Side-chain substitutions in a minibinder against phosphoheptose isomerase

The site on phosphoheptose isomerase posed a problem of mixed chemistry. Its helical surface interleaves charged and amide side chains with patches of alanine, isoleucine and leucine, and nearby loops add a glutamate, an asparagine and a proline. A binder must cover the nonpolar patches while leaving the polar groups with partners or access to water.

Target sequence: MIEKVQKQLQESINVKIAALSLAEKVASASQLIIQALSHGGTAFFLGNGGSAADAQHLAAELVGRFEKNRKALRAVALTTNPSTITALANDYGYENIFLRQLQALAAPGDIVIGISTGGASPNVVKALTWAKEKGIETIAMTGENGGDLARIASLLLTAPSSHTPRIQELHITWGHIICGLIEEALCSNG

Starting 64-residue binder: SNRPATEEERERVKAKLLAMAEAAGNELIVFNIESFFEMAEEEGYSATYVRHFEKGVELILANQ

Structure prediction before any mutation:
Amino acid sequence: MIEKVQKQLQESINVKIAALSLAEKVASASQLIIQALSHGGTAFFLGNGGSAADAQHLAAELVGRFEKNRKALRAVALTTNPSTITALANDYGYENIFLRQLQALAAPGDIVIGISTGGASPNVVKALTWAKEKGIETIAMTGENGGDLARIASLLLTAPSSHTPRIQELHITWGHIICGLIEEALCSNG
Amino acid sequence: SNRPATEEERERVKAKLLAMAEAAGNELIVFNIESFFEMAEEEGYSATYVRHFEKGVELILANQ
């Protein structure tokens, strides 16, 4: 049992060693979000399961604060209203639960961050496809197989792993790095 | 595509990285390299993942 714990921790370390080669792309993703927010746009976060938790986690870091005491930033997770989600799934199908919310709320100048470890979650793909068609910036965070999102997103962050828990760990790690860079660029202490 | 790395690719990259890490005297990175390639053989890691790991190790050693 101890050796299995050590092996999984070591796997997590090795994924992050590989991810050092992706630092420029993470910086680019940060700049896209910074540009949207600096011009009054909103960052929308969405995903399923653990990626739904990541979406609301990151939105909270921006609305509240991450490491700086600063003004609230415009961020919304589309994963947090069970009335909306269940009504949309029941009436329009589960693939439309994020798309319909974007249609009501998002406009050019905003940015959408879709989080999908496999790159093929239908509701994420459908939402980002619509956003792209409307000229709204899109970032996708995926595993090493970007799936349908590779052809859709304005910028694709591919975690260098096919093992879901390792991918999600890197996604939230990137999310925290991005929050810090956003605060540094847009906010002063206090 | 994300095809599995071949045994030849794994052996070539592992040997290169170990030589670099040993020359730098970085025992922690030597351990990480050995761990990565043991798992790569067991799990069939993609050629793309091996390439990213290689670049990551090179960046670590360049910044010492």

All structures and binding outcomes described here were estimated by computation, and none was measured.

In the starting model, the binder's second helix lay along target K7, Q10, E11, N14 and I17. Its third helix covered target N14, I17, A18, L20, S21, L22 and P160, while binder loop residues N2 and S46 reached target E144. Each trial altered the working design, meaning the best binder up to that point. Below, target residues are labelled as such, and all others belong to the binder.

The first trial, E42K with F53M, was strongly disfavored by the calculation. E42 had formed a salt bridge with target K7, and F53 had rested against target N14 and I17. The variant could not be placed reliably on the target. Lysine would set like charges face to face, and methionine would replace a rigid ring with a flexible chain, so either could have been responsible.

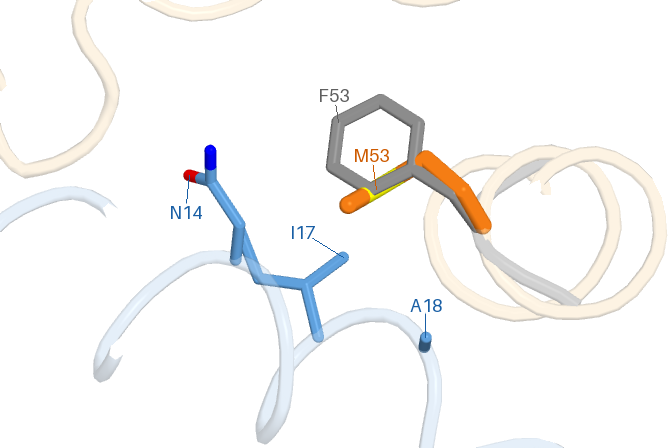
F53M beside target N14, I17 and A18, with the old side chain in gray, the new one in orange and target residues in blue. These views use one predicted model apiece and draw its polar contacts as dashes; the discussion ignores those that don't recur across predictions.

F36N with E42Y, the second trial, ranked far lower and yielded no dependable binding mode. F36 had lain against target N14, and asparagine offers much less surface to cover it. Tyrosine at 42 lacks the charge needed to pair with target K7. The two effects could not be separated.

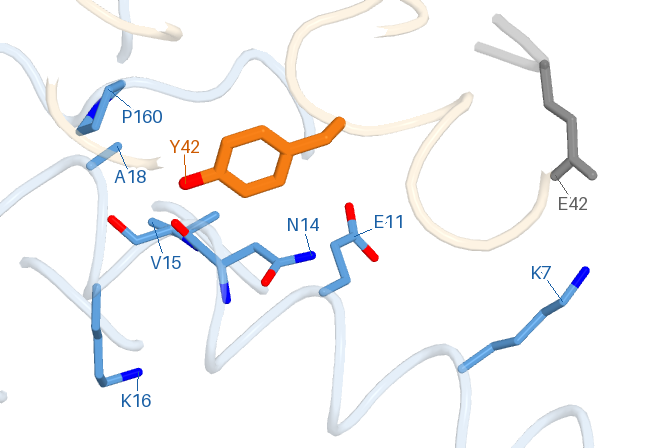
E42Y overlaid on the earlier design's pose, with target residues including K7, E11 and N14.

In the third trial, N2D with V57E was predicted to be severely damaging. N2 had made hydrogen bonds to target N145 and the backbone of target E144, whereas V57 only grazed target I17. The variant's position was uncertain. Aspartate cannot donate a hydrogen bond as asparagine can and might be repelled by target E144, while glutamate at 57 would bring charge to the edge of a nonpolar patch.

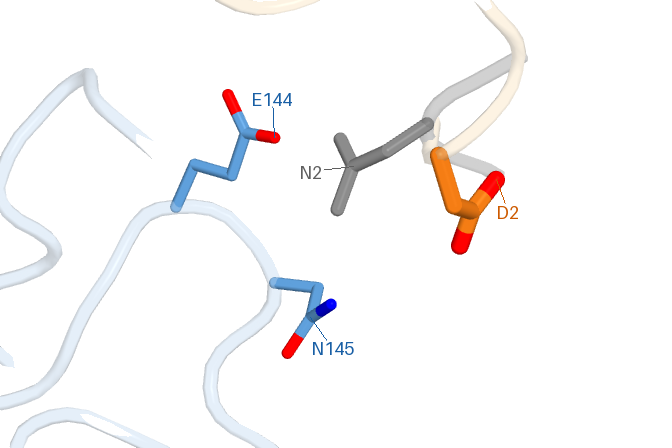
N2D near target E144 and N145.

The fourth trial combined F36L and F53L, and the predicted effect was strongly negative. Both rings had met target N14, with F53 also reaching target I17, and no convincing complex emerged without them. Because leucine is also hydrophobic, the result suggested that ring size or flatness mattered at one or both positions.

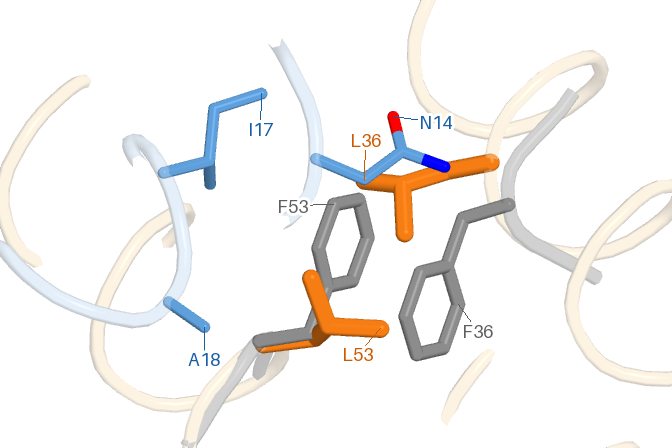
F53L and F36L around target N14, I17 and A18.

Y49S with I60L, the fifth trial, was predicted to be tolerated, ranking about level with the working design. Y49 had covered target A18 and P160, whereas the small serine instead formed a hydrogen bond to target E144, perhaps offsetting the lost packing. L60 touched target I17 and L20 just as isoleucine had. With no gain, the pair was not kept.

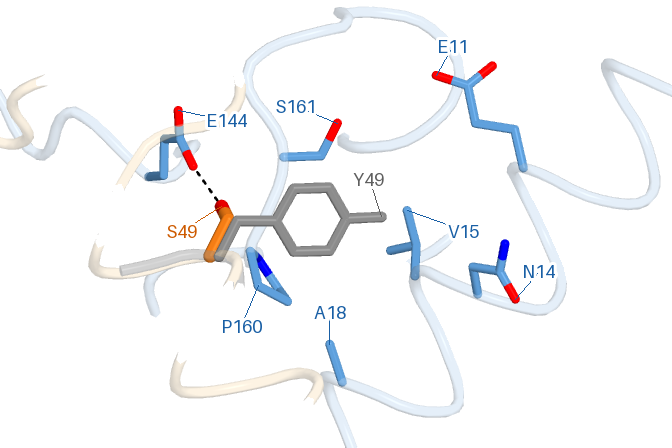
Y49S among target residues including A18, E144 and P160.

The sixth trial, N32D with M39I, was computed to be highly unfavorable. N32 had hydrogen-bonded to target Q10 and touched target I17, while M39 had stretched across target K7, Q10 and E11. No trustworthy arrangement was found for the variant. A charge beside target I17 could be costly, and the shorter, branched isoleucine might not match methionine's reach.

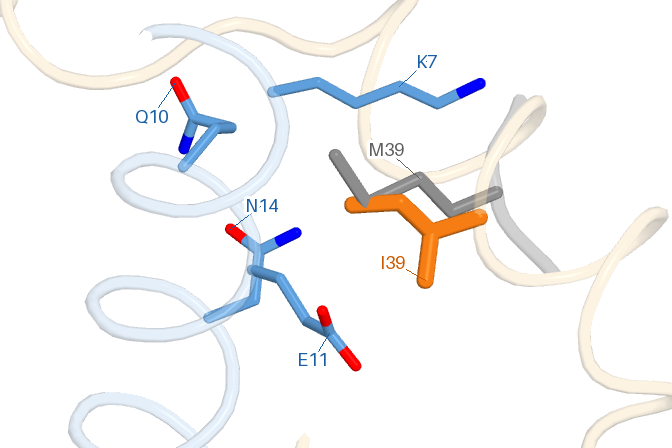
M39I facing target K7, Q10, E11 and N14.

L59I alone, the seventh trial, ranked far below the working design. L59 had leaned on target L20, and with isoleucine the binder had no well-defined placement. The original contact did not explain so large a response to so modest a change.

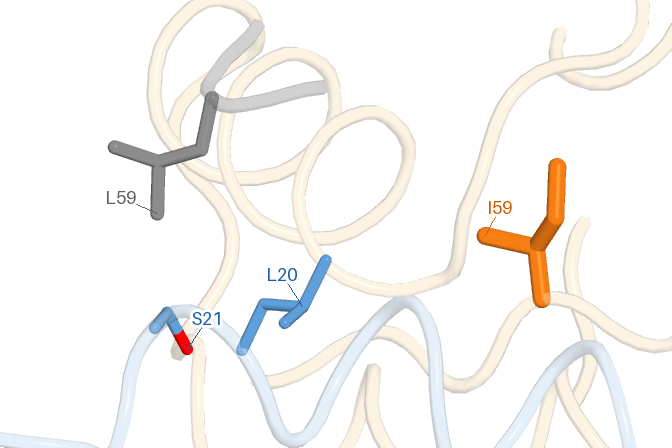
L59I superimposed on the earlier design's pose, near target L20 and S21.

The eighth trial paired K55E with L59I and was favored by the calculation. E55 lay against target S21 as lysine had, and I59 kept leucine's contact with target L20. Comparison with the previous trial showed that K55E made the difference when isoleucine occupied 59, although K55E was never tested alone. The unchanged contacts offered no reason, but a shift in local charge may have helped. Both substitutions entered the working design.

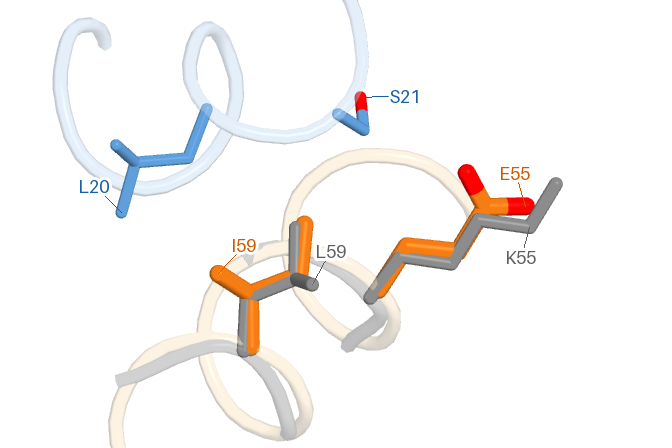
L59I and K55E alongside target L20 and S21.

For F31Y, the ninth trial, the calculation returned a much lower rank. F31 had sat against target Q10, and the tyrosine variant lacked a credible docking position. The only addition was a hydroxyl, which may have been difficult to accommodate, though no contact confirmed this.

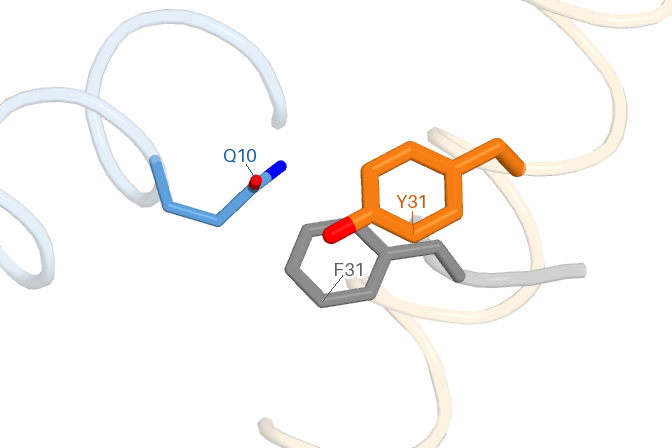
F31Y next to target Q10.

The tenth trial, F53T with G56K, was heavily disfavored, and the model could not settle on a complex. Threonine would remove most of the surface that F53 had presented to target N14 and I17. G56 had lightly brushed target I17, L20 and S21, so a long, charged lysine might have crowded that space.

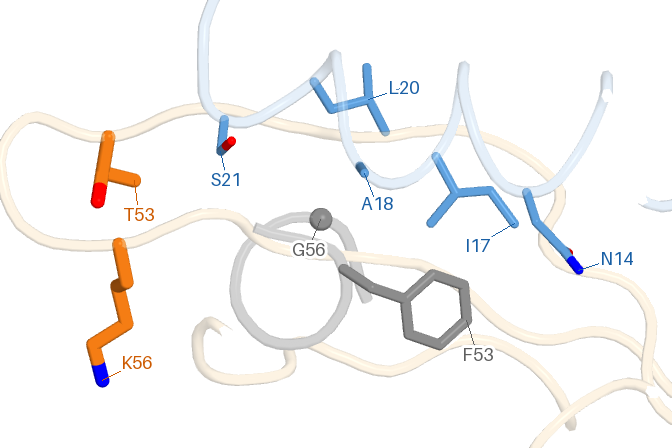
F53T and G56K laid over the earlier design's pose, with target N14, I17, A18, L20 and S21.

S35N, the eleventh trial, was predicted to be advantageous. Serine had simply touched target Q10. Asparagine preserved that contact and added a hydrogen bond to target N14, although M39 lost touch with target Q10. The longer amide side chain probably helped by reaching a partner that serine could not, and it was carried forward.

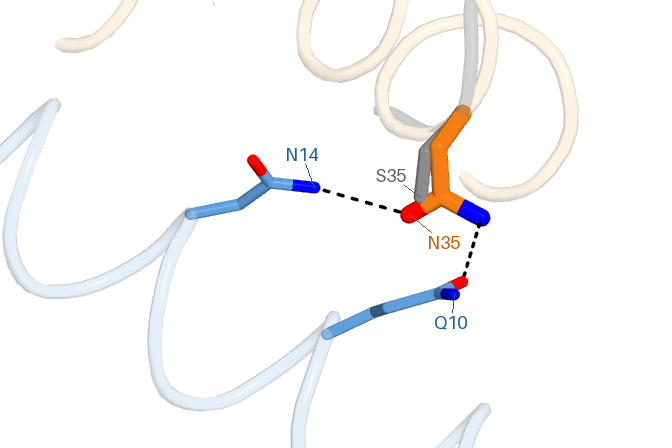
S35N with target Q10 and N14.

In the twelfth trial, F36Y ranked much lower. Tyrosine still lay against target N14, as phenylalanine had, so the contacts did not account for the drop. One possibility is that its hydroxyl was partly buried without gaining a partner.

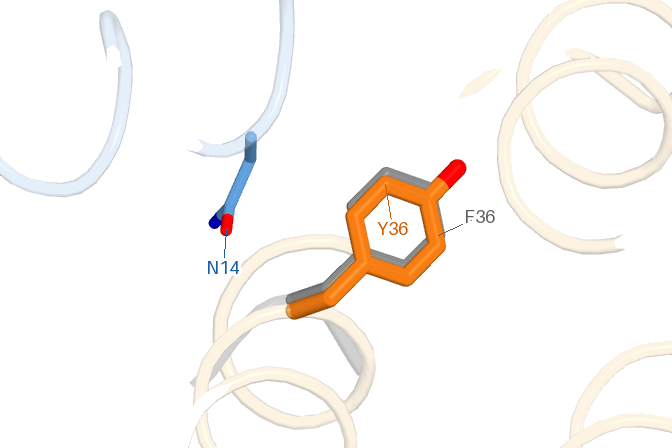
F36Y beside target N14.

The thirteenth trial, N35D, had a sharply negative predicted effect. Aspartate held neither the contact with target Q10 nor the hydrogen bond to target N14, and the binder shifted. N2 lost its bond to target N145, N32 left target I17, and Y49 left target A18. Since aspartate and asparagine are similar in size, the likely cause was the new charge or the missing hydrogen-bond donor.

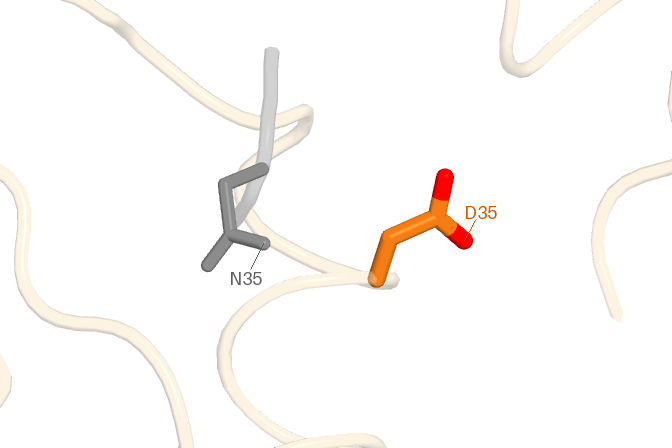
N35D, with the old binder laid onto the new pose and no target residue near enough to draw.

Y49W with H52L, the fourteenth trial, was computed to be very unfavorable. W49 gave up target A18 but touched target V15, P160 and S161 and hydrogen-bonded to the backbone of target P160. L52 retained target A18 and L22 but lost histidine's contact with target P160 and its hydrogen bond to target S21. E55 now bonded to that serine, and I59 touched it too. The new contacts evidently did not compensate, and either the bulkier ring or the loss of histidine may have spoiled the fit.

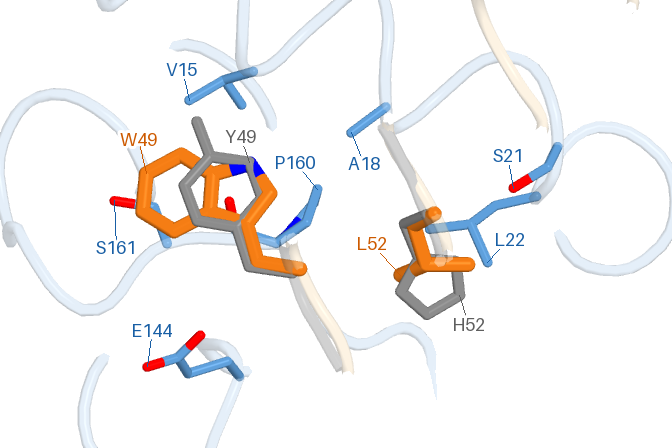
Y49W and H52L among target residues including V15, A18, S21, L22 and P160.

The fifteenth trial, E22R with E58K, ranked higher and was retained. Neither position, in the first and third helices respectively, made steady contact with the target before or after, so contacts could not explain the gain. Replacing these acidic residues with basic ones may have altered long-range electrostatics or the binder's own stability.

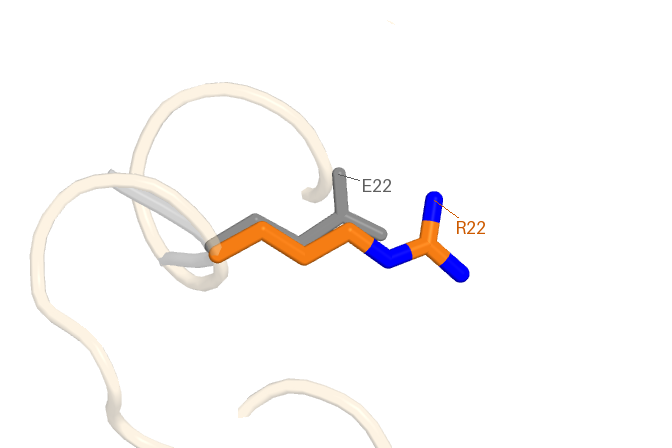
E22R, with no target residue close enough to be shown.

That variant was the best overall. It carried E22R, S35N, K55E, E58K and L59I, ranked far above the starting binder and had a confidently predicted interface.

Final binder: SNRPATEEERERVKAKLLAMARAAGNELIVFNIENFFEMAEEEGYSATYVRHFEEGVKIILANQ

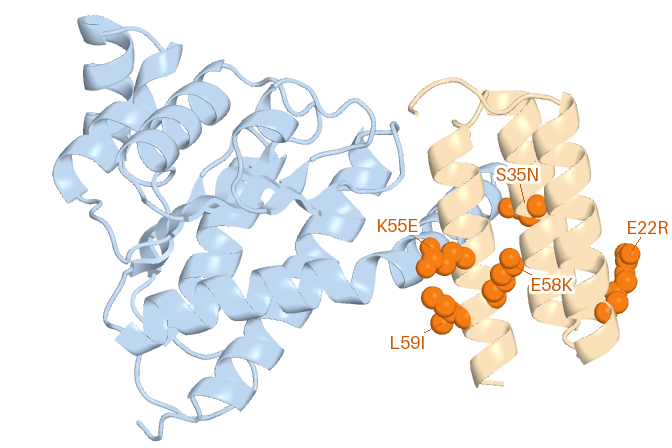
The whole final complex, with the target in pale blue, the binder in pale orange and side chains that differ from the start as orange spheres.

For this target, the predictions favored a neutral amide at 35 to hydrogen-bond with target N14, and phenylalanines at 31, 36 and 53 against target Q10, N14 and I17. They favored nonpolar side chains at 59 and 60 over target L20, with isoleucine at 59 accepted only alongside E55. Basic residues at 22 and 58 were favored as a pair, away from the contact surface.

The preferred design also kept M39 across target K7 and E11, E42 paired with target K7, N32 against target I17, H52 bonded to target S21, and N2 and S46 bonded to target E144. None of these was changed alone, so their individual importance remained uncertain. Y49 covered target V15, A18 and P160, though serine there was tolerated together with L60. The calculations argued most directly against aspartate at 35 and tyrosine at 31 or 36. Less directly, they warned against removing the rings at 36 and 53, giving up the acid at 42, or placing a long side chain at 56.